The binder covered a surface of a gammaproteobacterial Knr4/Smi1-like domain-containing protein where a largely nonpolar helix face met strands and glycine-containing loops, with charged side chains scattered among them.

Target sequence: MNYIDLIEKKMKESGEDIFSSNATDLETINLFELSLGVIFPESYRIFLQKYGTLAFGGESFYGITRKGINGNSVPCVLFVTKGAREMGDIDDGMIKIKSSGYGPSFSIDTKILGKSGEPVIVETELSFKYTGIKTIIADNFSEFLLVEIARTIEDL

The starting design, a helical minibinder of 87 residues: GKEPLTEAEKELVRARLERALKQQDRDYLEYAMLVAQKGRGAEEIRKEYKKFDKKYDKAATLGDEKELEKLQKELRERAARIEKMIQ

The predicted pose of the binder on its target:
Amino acid sequence: MNYIDLIEKKMKESGEDIFSSNATDLETINLFELSLGVIFPESYRIFLQKYGTLAFGGESFYGITRKGINGNSVPCVLFVTKGAREMGDIDDGMIKIKSSGYGPSFSIDTKILGKSGEPVIVETELSFKYTGIKTIIADNFSEFLLVEIARTIEDL
Amino acid sequence: GKEPLTEAEKELVRARLERALKQQDRDYLEYAMLVAQKGRGAEEIRKEYKKFDKKYDKAATLGDEKELEKLQKELRERAARIEKMIQ
């Protein structure tokens, strides 16, 4: 059983509305990987296939919108990641999947593998361009998403 | 507020407004407003921005182009207001 079934169950039990852009096909996921110069971890590919993007309880998890590669705003992961790289907020191996609201980014860091064998999730400050500091906050995307959804439900 | 912002505080706000406008990223506006008001009214700011965030997320995720355009205009107006506050 993949972690997405658990998250879906928890969100439905909370009674809060769940918004998604709908399932994303493998061809579109591969185009995103090519455009970003990365390989998406399996846990993130499963998320994209199920939701595309996810909005729940006022939290947004970036992915592939109904505009696909033509997405031109949040929550399109291609648009946001390219913009963040251009501004120096993340490096070229990172995929920005969420904003903290205080300015830090949450990103999949394809250059650092966790204990799971998948890329870790890092937090970077807007000073990242000058400091290079990455704070590991989760072993992988599935752990990150489970924790964030649980916190969102607690704050309802 | 009464007490003017320091140049460091103004830079924190400007960096976030730049990203809010360039990426239409709603997350940066709440913190920018909190800094601009020196933390005054934090509870009301968080409530109001969470309500805005939920509307934005729904429109953006579902592809409601008319509603999204309206909310993106409001985002730009909020950013402009914050910019004026820190001058």

Binder helix 1 lay against target F79, M87 and D89, and the following loop and helix 2 ran past target V74, K96 and Y102. Helix 3 covered target E16, F19 and the stretch around G58. Each step made a substitution in the working design, the best variant up to that point, and was compared with it. All structures and outcomes here were computed, with no binding measurements behind them.

## Step 1: R19F

R19F in helix 1 gave a large predicted loss and was not kept. The arginine had rested against target M87 and L126 and formed a salt bridge with target D89. Phenylalanine stayed on target M87 and reached G83, but left L126 and could not pair with D89. The site probably needed both the reach and the positive charge of arginine, although a distant salt bridge, from binder K54 to target E16, also disappeared.

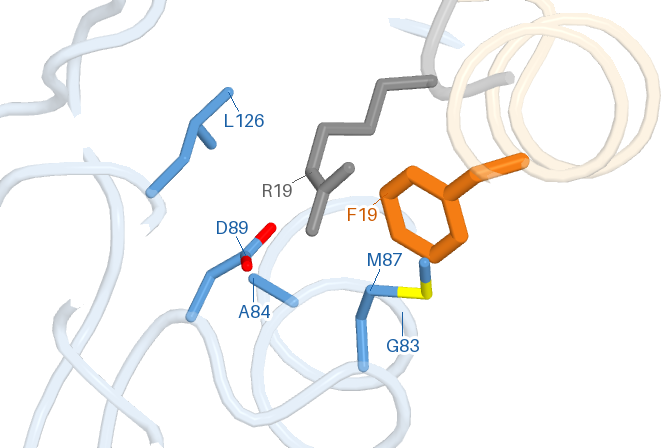
R19F near target G83, A84, M87, D89 and L126, with the old side chain gray, the new one orange and target residues blue. Each close-up shows one of several predicted models, with close polar atoms joined by dashes; some don't hold up in repeat predictions, and the text doesn't count them.

## Step 2: D57Y

D57Y in helix 3 was predicted to be advantageous and entered the working design. Aspartate had touched target A55, whereas tyrosine spread across target G58, E59 and S60. A broad ring plausibly suited this stretch better than a negative charge close to target E59, which now also formed a salt bridge with binder K50.

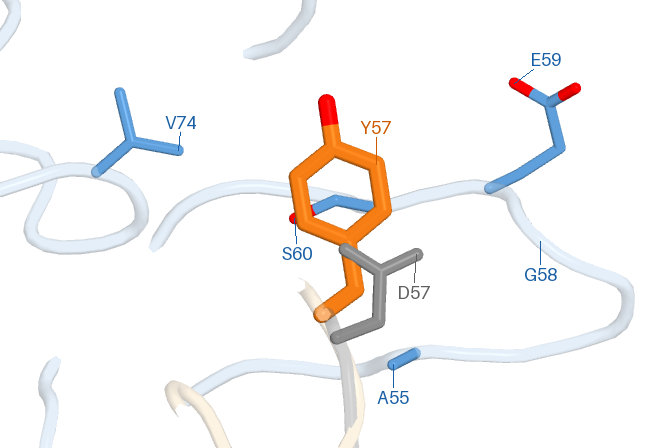
D57Y beside target A55, G58, E59, S60 and V74.

## Step 3: Y56I

Y56I in helix 3 was expected to hurt badly, so tyrosine stayed. Both side chains only grazed target S73 and V74, and the local contacts did not explain the result. Elsewhere, binder K50 and K54 lost their salt bridges while binder Q23 gained hydrogen bonds. The shorter, branched isoleucine may have altered how the helices sat together.

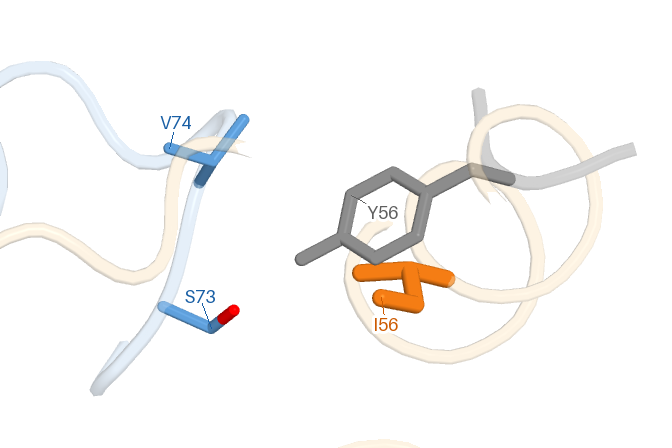
Y56I next to target S73 and V74.

## Step 4: K58M

K58M in helix 3 was predicted to be tolerated, without a gain, and was not adopted. Methionine lay against target F19 as lysine had. The salt bridges of binder K50 and K54 vanished here too, which suggested that their loss alone had not caused the damage in step 3.

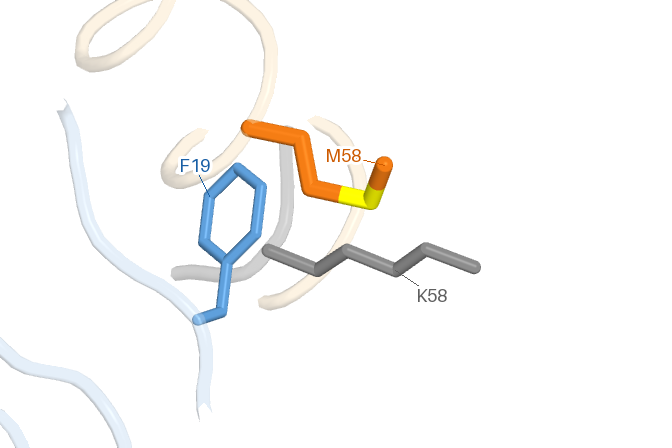
K58M with target F19.

## Step 5: R16A

R16A in helix 1 brought a predicted gain and was carried forward. Arginine had hydrogen-bonded to the backbone of target Y102 and leaned on target L126, which alanine scarcely reached. Binder Y28 now met L126, and binder D25 gained a hydrogen bond to target S99. Removing a long side chain may have let the loop and helix 2 settle more favorably.

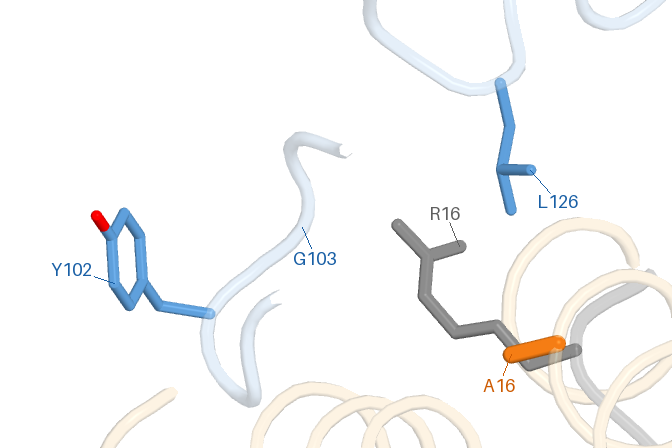
R16A near target Y102, G103 and L126.

## Step 6: K58M

Repeated on the D57Y+R16A working design, K58M was predicted to be damaging and was dropped. Contact with target F19 again persisted, but binder Q23 lost its backbone hydrogen bond with target V74, and binder D25 lost its bond to target S99. The contrast with step 4 suggested that the cost depended on the rest of the interface.

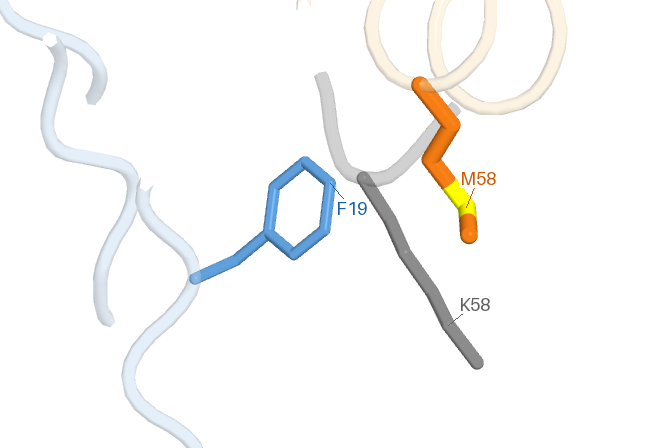
K58M alongside target F19.

## Step 7: Q23K

A predicted loss followed Q23K in helix 1, and glutamine was retained. Q23 had touched target F79 and hydrogen-bonded to the backbones of target V74 and V80. Lysine instead lay along target G83 and M87 and paired with E86. The new salt bridge apparently did not repay the loss of the backbone bonds, which may have fixed the end of helix 1 in place.

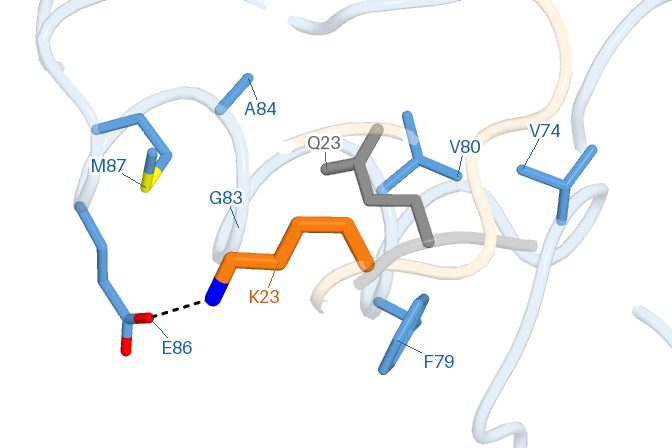
Q23K among target V74, F79, V80, G83, E86 and M87.

## Step 8: Y31F

Y31F in helix 2 was predicted to be neutral and was not kept. Either ring sat against target Y102 and G103, and the main-chain hydrogen bond with target G101 survived. The hydroxyl therefore seemed dispensable.

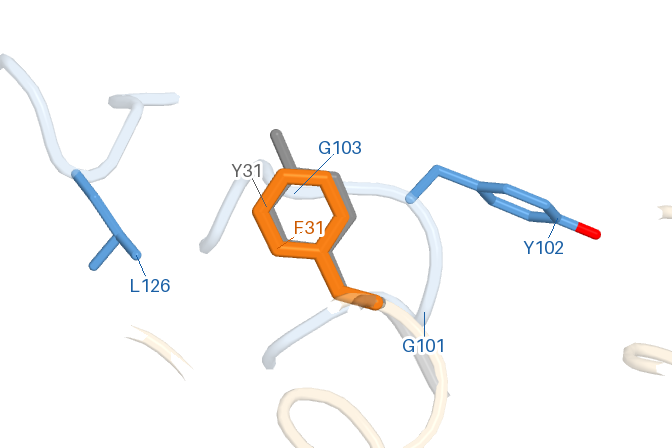
Y31F against target G101, Y102, G103 and L126.

## Step 9: Y28L

Y28L, also in helix 2, was expected to hurt and was set aside. Tyrosine had hydrogen-bonded to target K96 and contacted target L126. Leucine did neither and only brushed target S99 and G103, while binder Q23 and D25 lost contacts with target V74. Leucine was probably too short to fill the space that the ring had occupied.

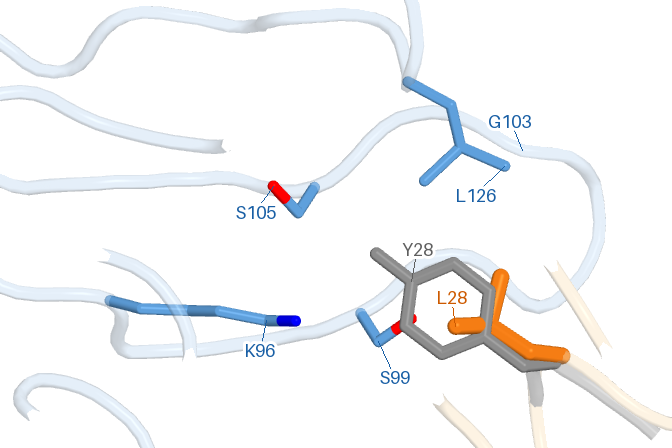
Y28L surrounded by target K96, S99, G103, S105 and L126.

## Step 10: K22H

K22H in helix 1 gave no clear predicted change, and lysine remained. Histidine preserved the contact with target M87 and added target F79, but covering more of this nonpolar face brought no evident benefit.

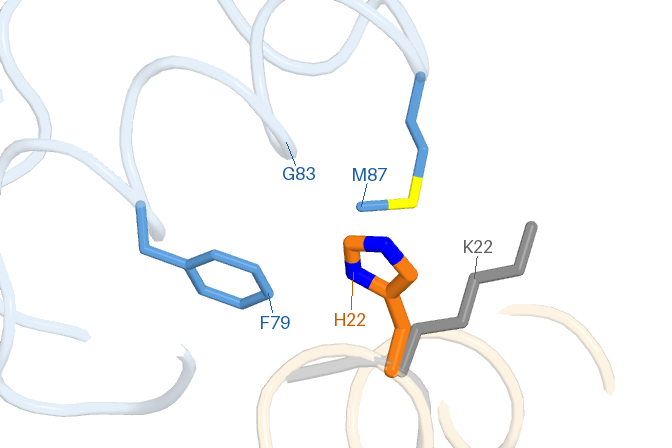
K22H facing target F79, G83 and M87.

## Step 11: D53K

D53K in helix 3 was expected to help and joined the working design. Neither residue made more than glancing contact with target G58, so direct contacts did not explain the gain. Reversing the charge may have suited a region bearing target E16 and E59. Elsewhere, binder Y56 gained a hydrogen bond to target S73, and binder D25 paired with target K96 as binder Y28 lost its bond to that lysine.

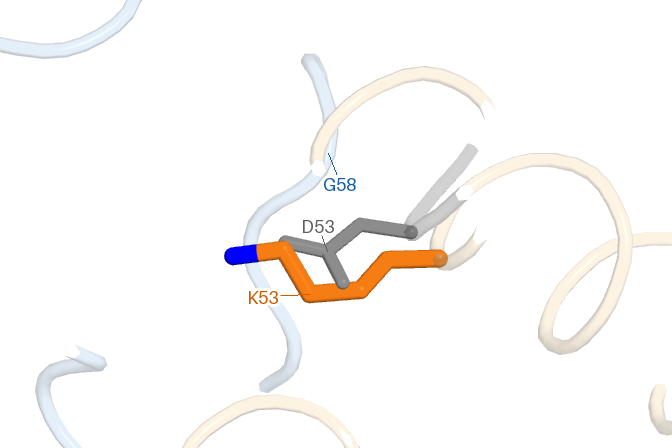
D53K near target G58.

## Step 12: Q23Y

Q23Y was predicted to be tolerated but offered no advantage and was not adopted. Tyrosine maintained the main-chain bond with target V74 and the contacts with F79 and V80, and exchanged the bond to V80 for bonds to the backbone of target G83 and A84. Unlike lysine, it preserved much of glutamine's footing, which may be why it fared differently.

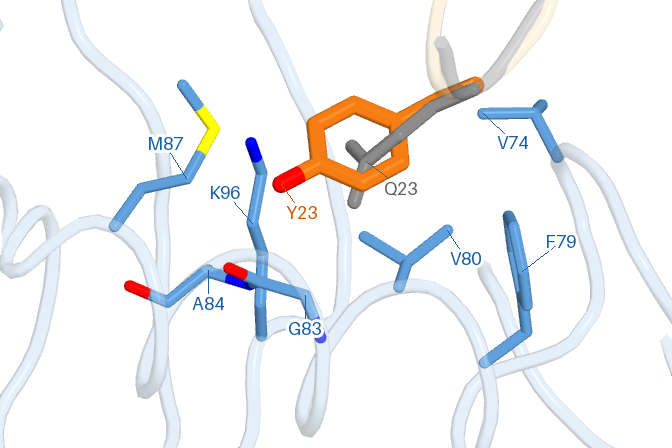
Q23Y with target V74, F79, V80, G83 and A84.

## Step 13: K54S

Neither a gain nor a loss was predicted for K54S in helix 3, and the working design stood. Lysine had formed a salt bridge with target E16 and lain over target G57 and G58, whereas serine hardly reached G58. The bridge seemed to contribute little, as is common for charge pairs exposed to water.

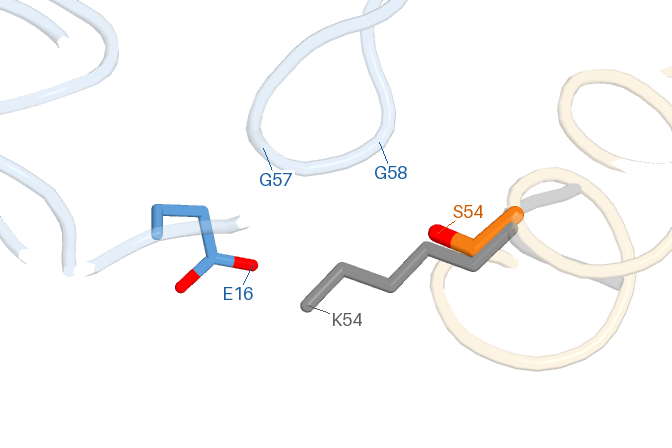
K54S beside target E16, G57 and G58.

## Step 14: L62K

L62K in helix 3 was expected neither to help nor to hurt and was left out. In the working design, leucine only skimmed target R66. The lysine variant made a backbone hydrogen bond to that residue and touched target F19, but lost the salt bridge from binder D25 to target K96. These changes may have offset each other.

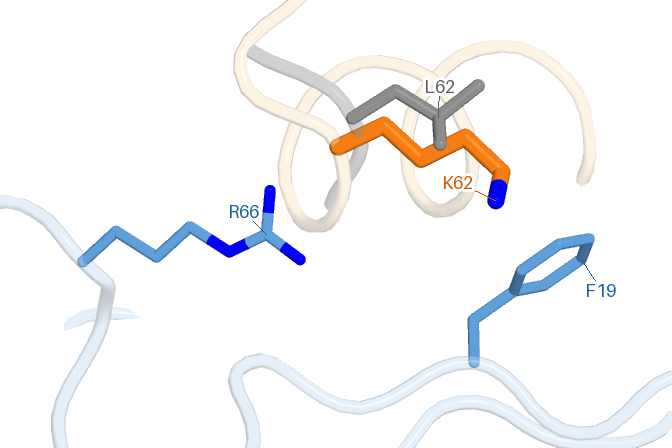
L62K near target F19 and R66.

## Step 15: M33H

M33H in helix 2 left predicted binding about the same and was not carried forward. Neither side chain made lasting contact with the target, consistent with a position outside the interface.

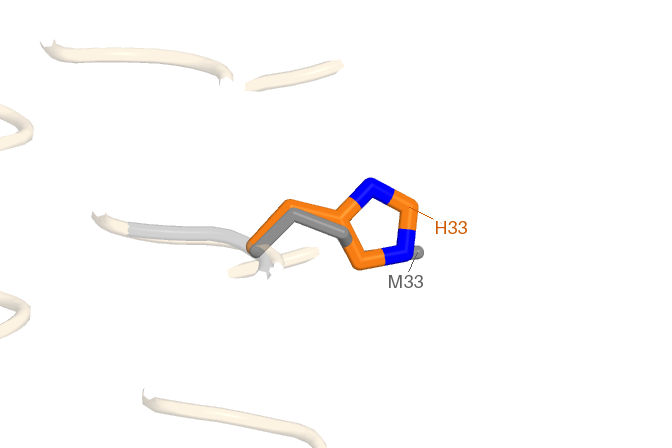
M33H, with no target residue close enough to be drawn.

## Step 16: K54Y

K54Y was predicted to be tolerated, with no gain to warrant keeping it. Tyrosine gave up lysine's contacts with target E16, G57 and G58, hydrogen-bonding to target D17 and resting on D17 and F19 instead. As with serine, the loss of the salt bridge carried no evident cost.

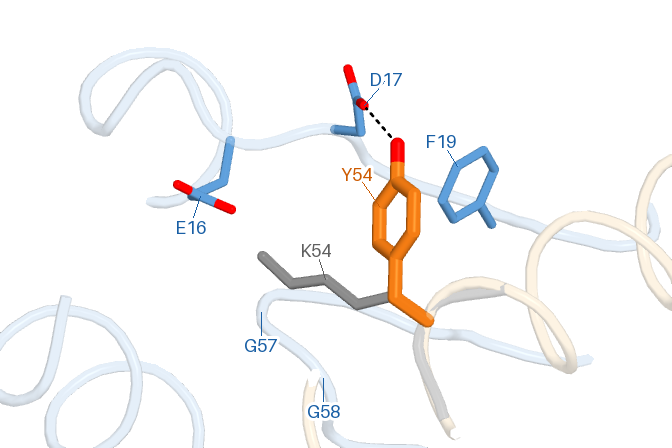
K54Y among target E16, D17, F19, G57 and G58.

## Step 17: E65L

The prediction for E65L in helix 4 was neutral, so glutamate stayed. It had only marginal contact with target K67 in the working design, and leucine had no stable partner on the target. Binder L34 and R46 picked up contacts with target Y102, to no net effect.

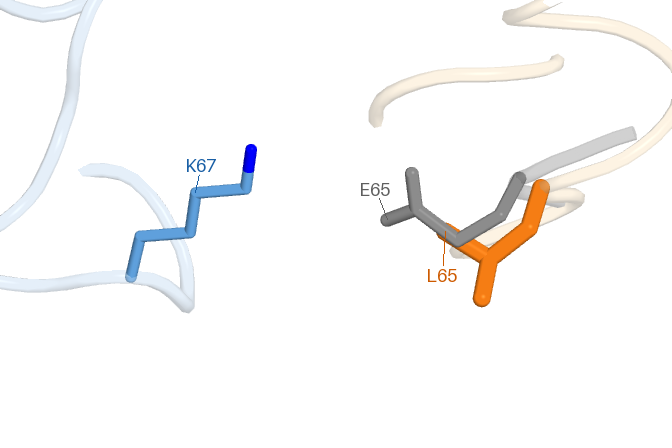
E65L with target K67.

## Step 18: K54G

K54G produced no appreciable predicted gain or loss and was not retained. Glycine lost the pairing with target E16 and made only faint contact with target G58. Together with serine and tyrosine, it suggested that the interface depended little on this side chain.

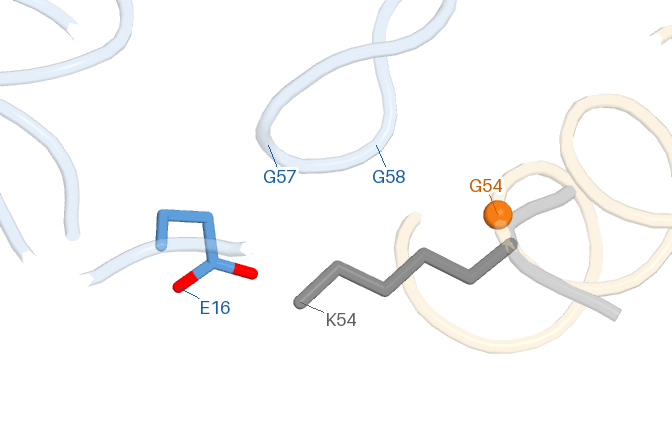
K54G next to target E16, G57 and G58.

## The best design and what the predictions favored

The best design was R16A+D53K+D57Y, a large predicted gain over the start, with a confidently modelled interface.

Its sequence: GKEPLTEAEKELVRAALERALKQQDRDYLEYAMLVAQKGRGAEEIRKEYKKFKKKYYKAATLGDEKELEKLQKELRERAARIEKMIQ

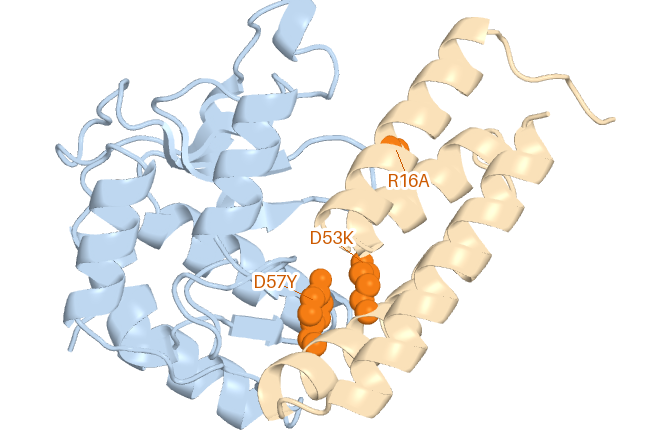
The whole final complex, with the target pale blue, the binder pale orange and the side chains of R16A, D53K and D57Y as orange spheres.

On binder helix 1, the predictions favored arginine at 19, spanning target M87 and L126 and pairing with D89, and a small alanine over arginine at 16. Position 23 accepted glutamine or tyrosine, both of which touched target F79 and V80 and bonded to the target backbone. In the adjoining loop, binder D25 engaged target K96 and S99, though it was never varied.

On helices 2 and 3, the predictions favored aromatic rings: tyrosine at 28 against target L126, at 56 beside target S73 and V74, and at 57 across target G58 to S60. Tyrosine and phenylalanine served about equally at 31, and lysine was preferred to aspartate at 53. Binder positions 22, 33, 54, 62 and 65 were indifferent to the substitutions tried.

The predictions argued against replacing binder Y28 or Y56 with branched aliphatic residues, trading R19 for phenylalanine, placing lysine at 23, or leaving aspartate at 53 or 57. Methionine at 58 was also disfavored once R16A was present, so a substitution tolerated in one design could not be assumed safe in the next.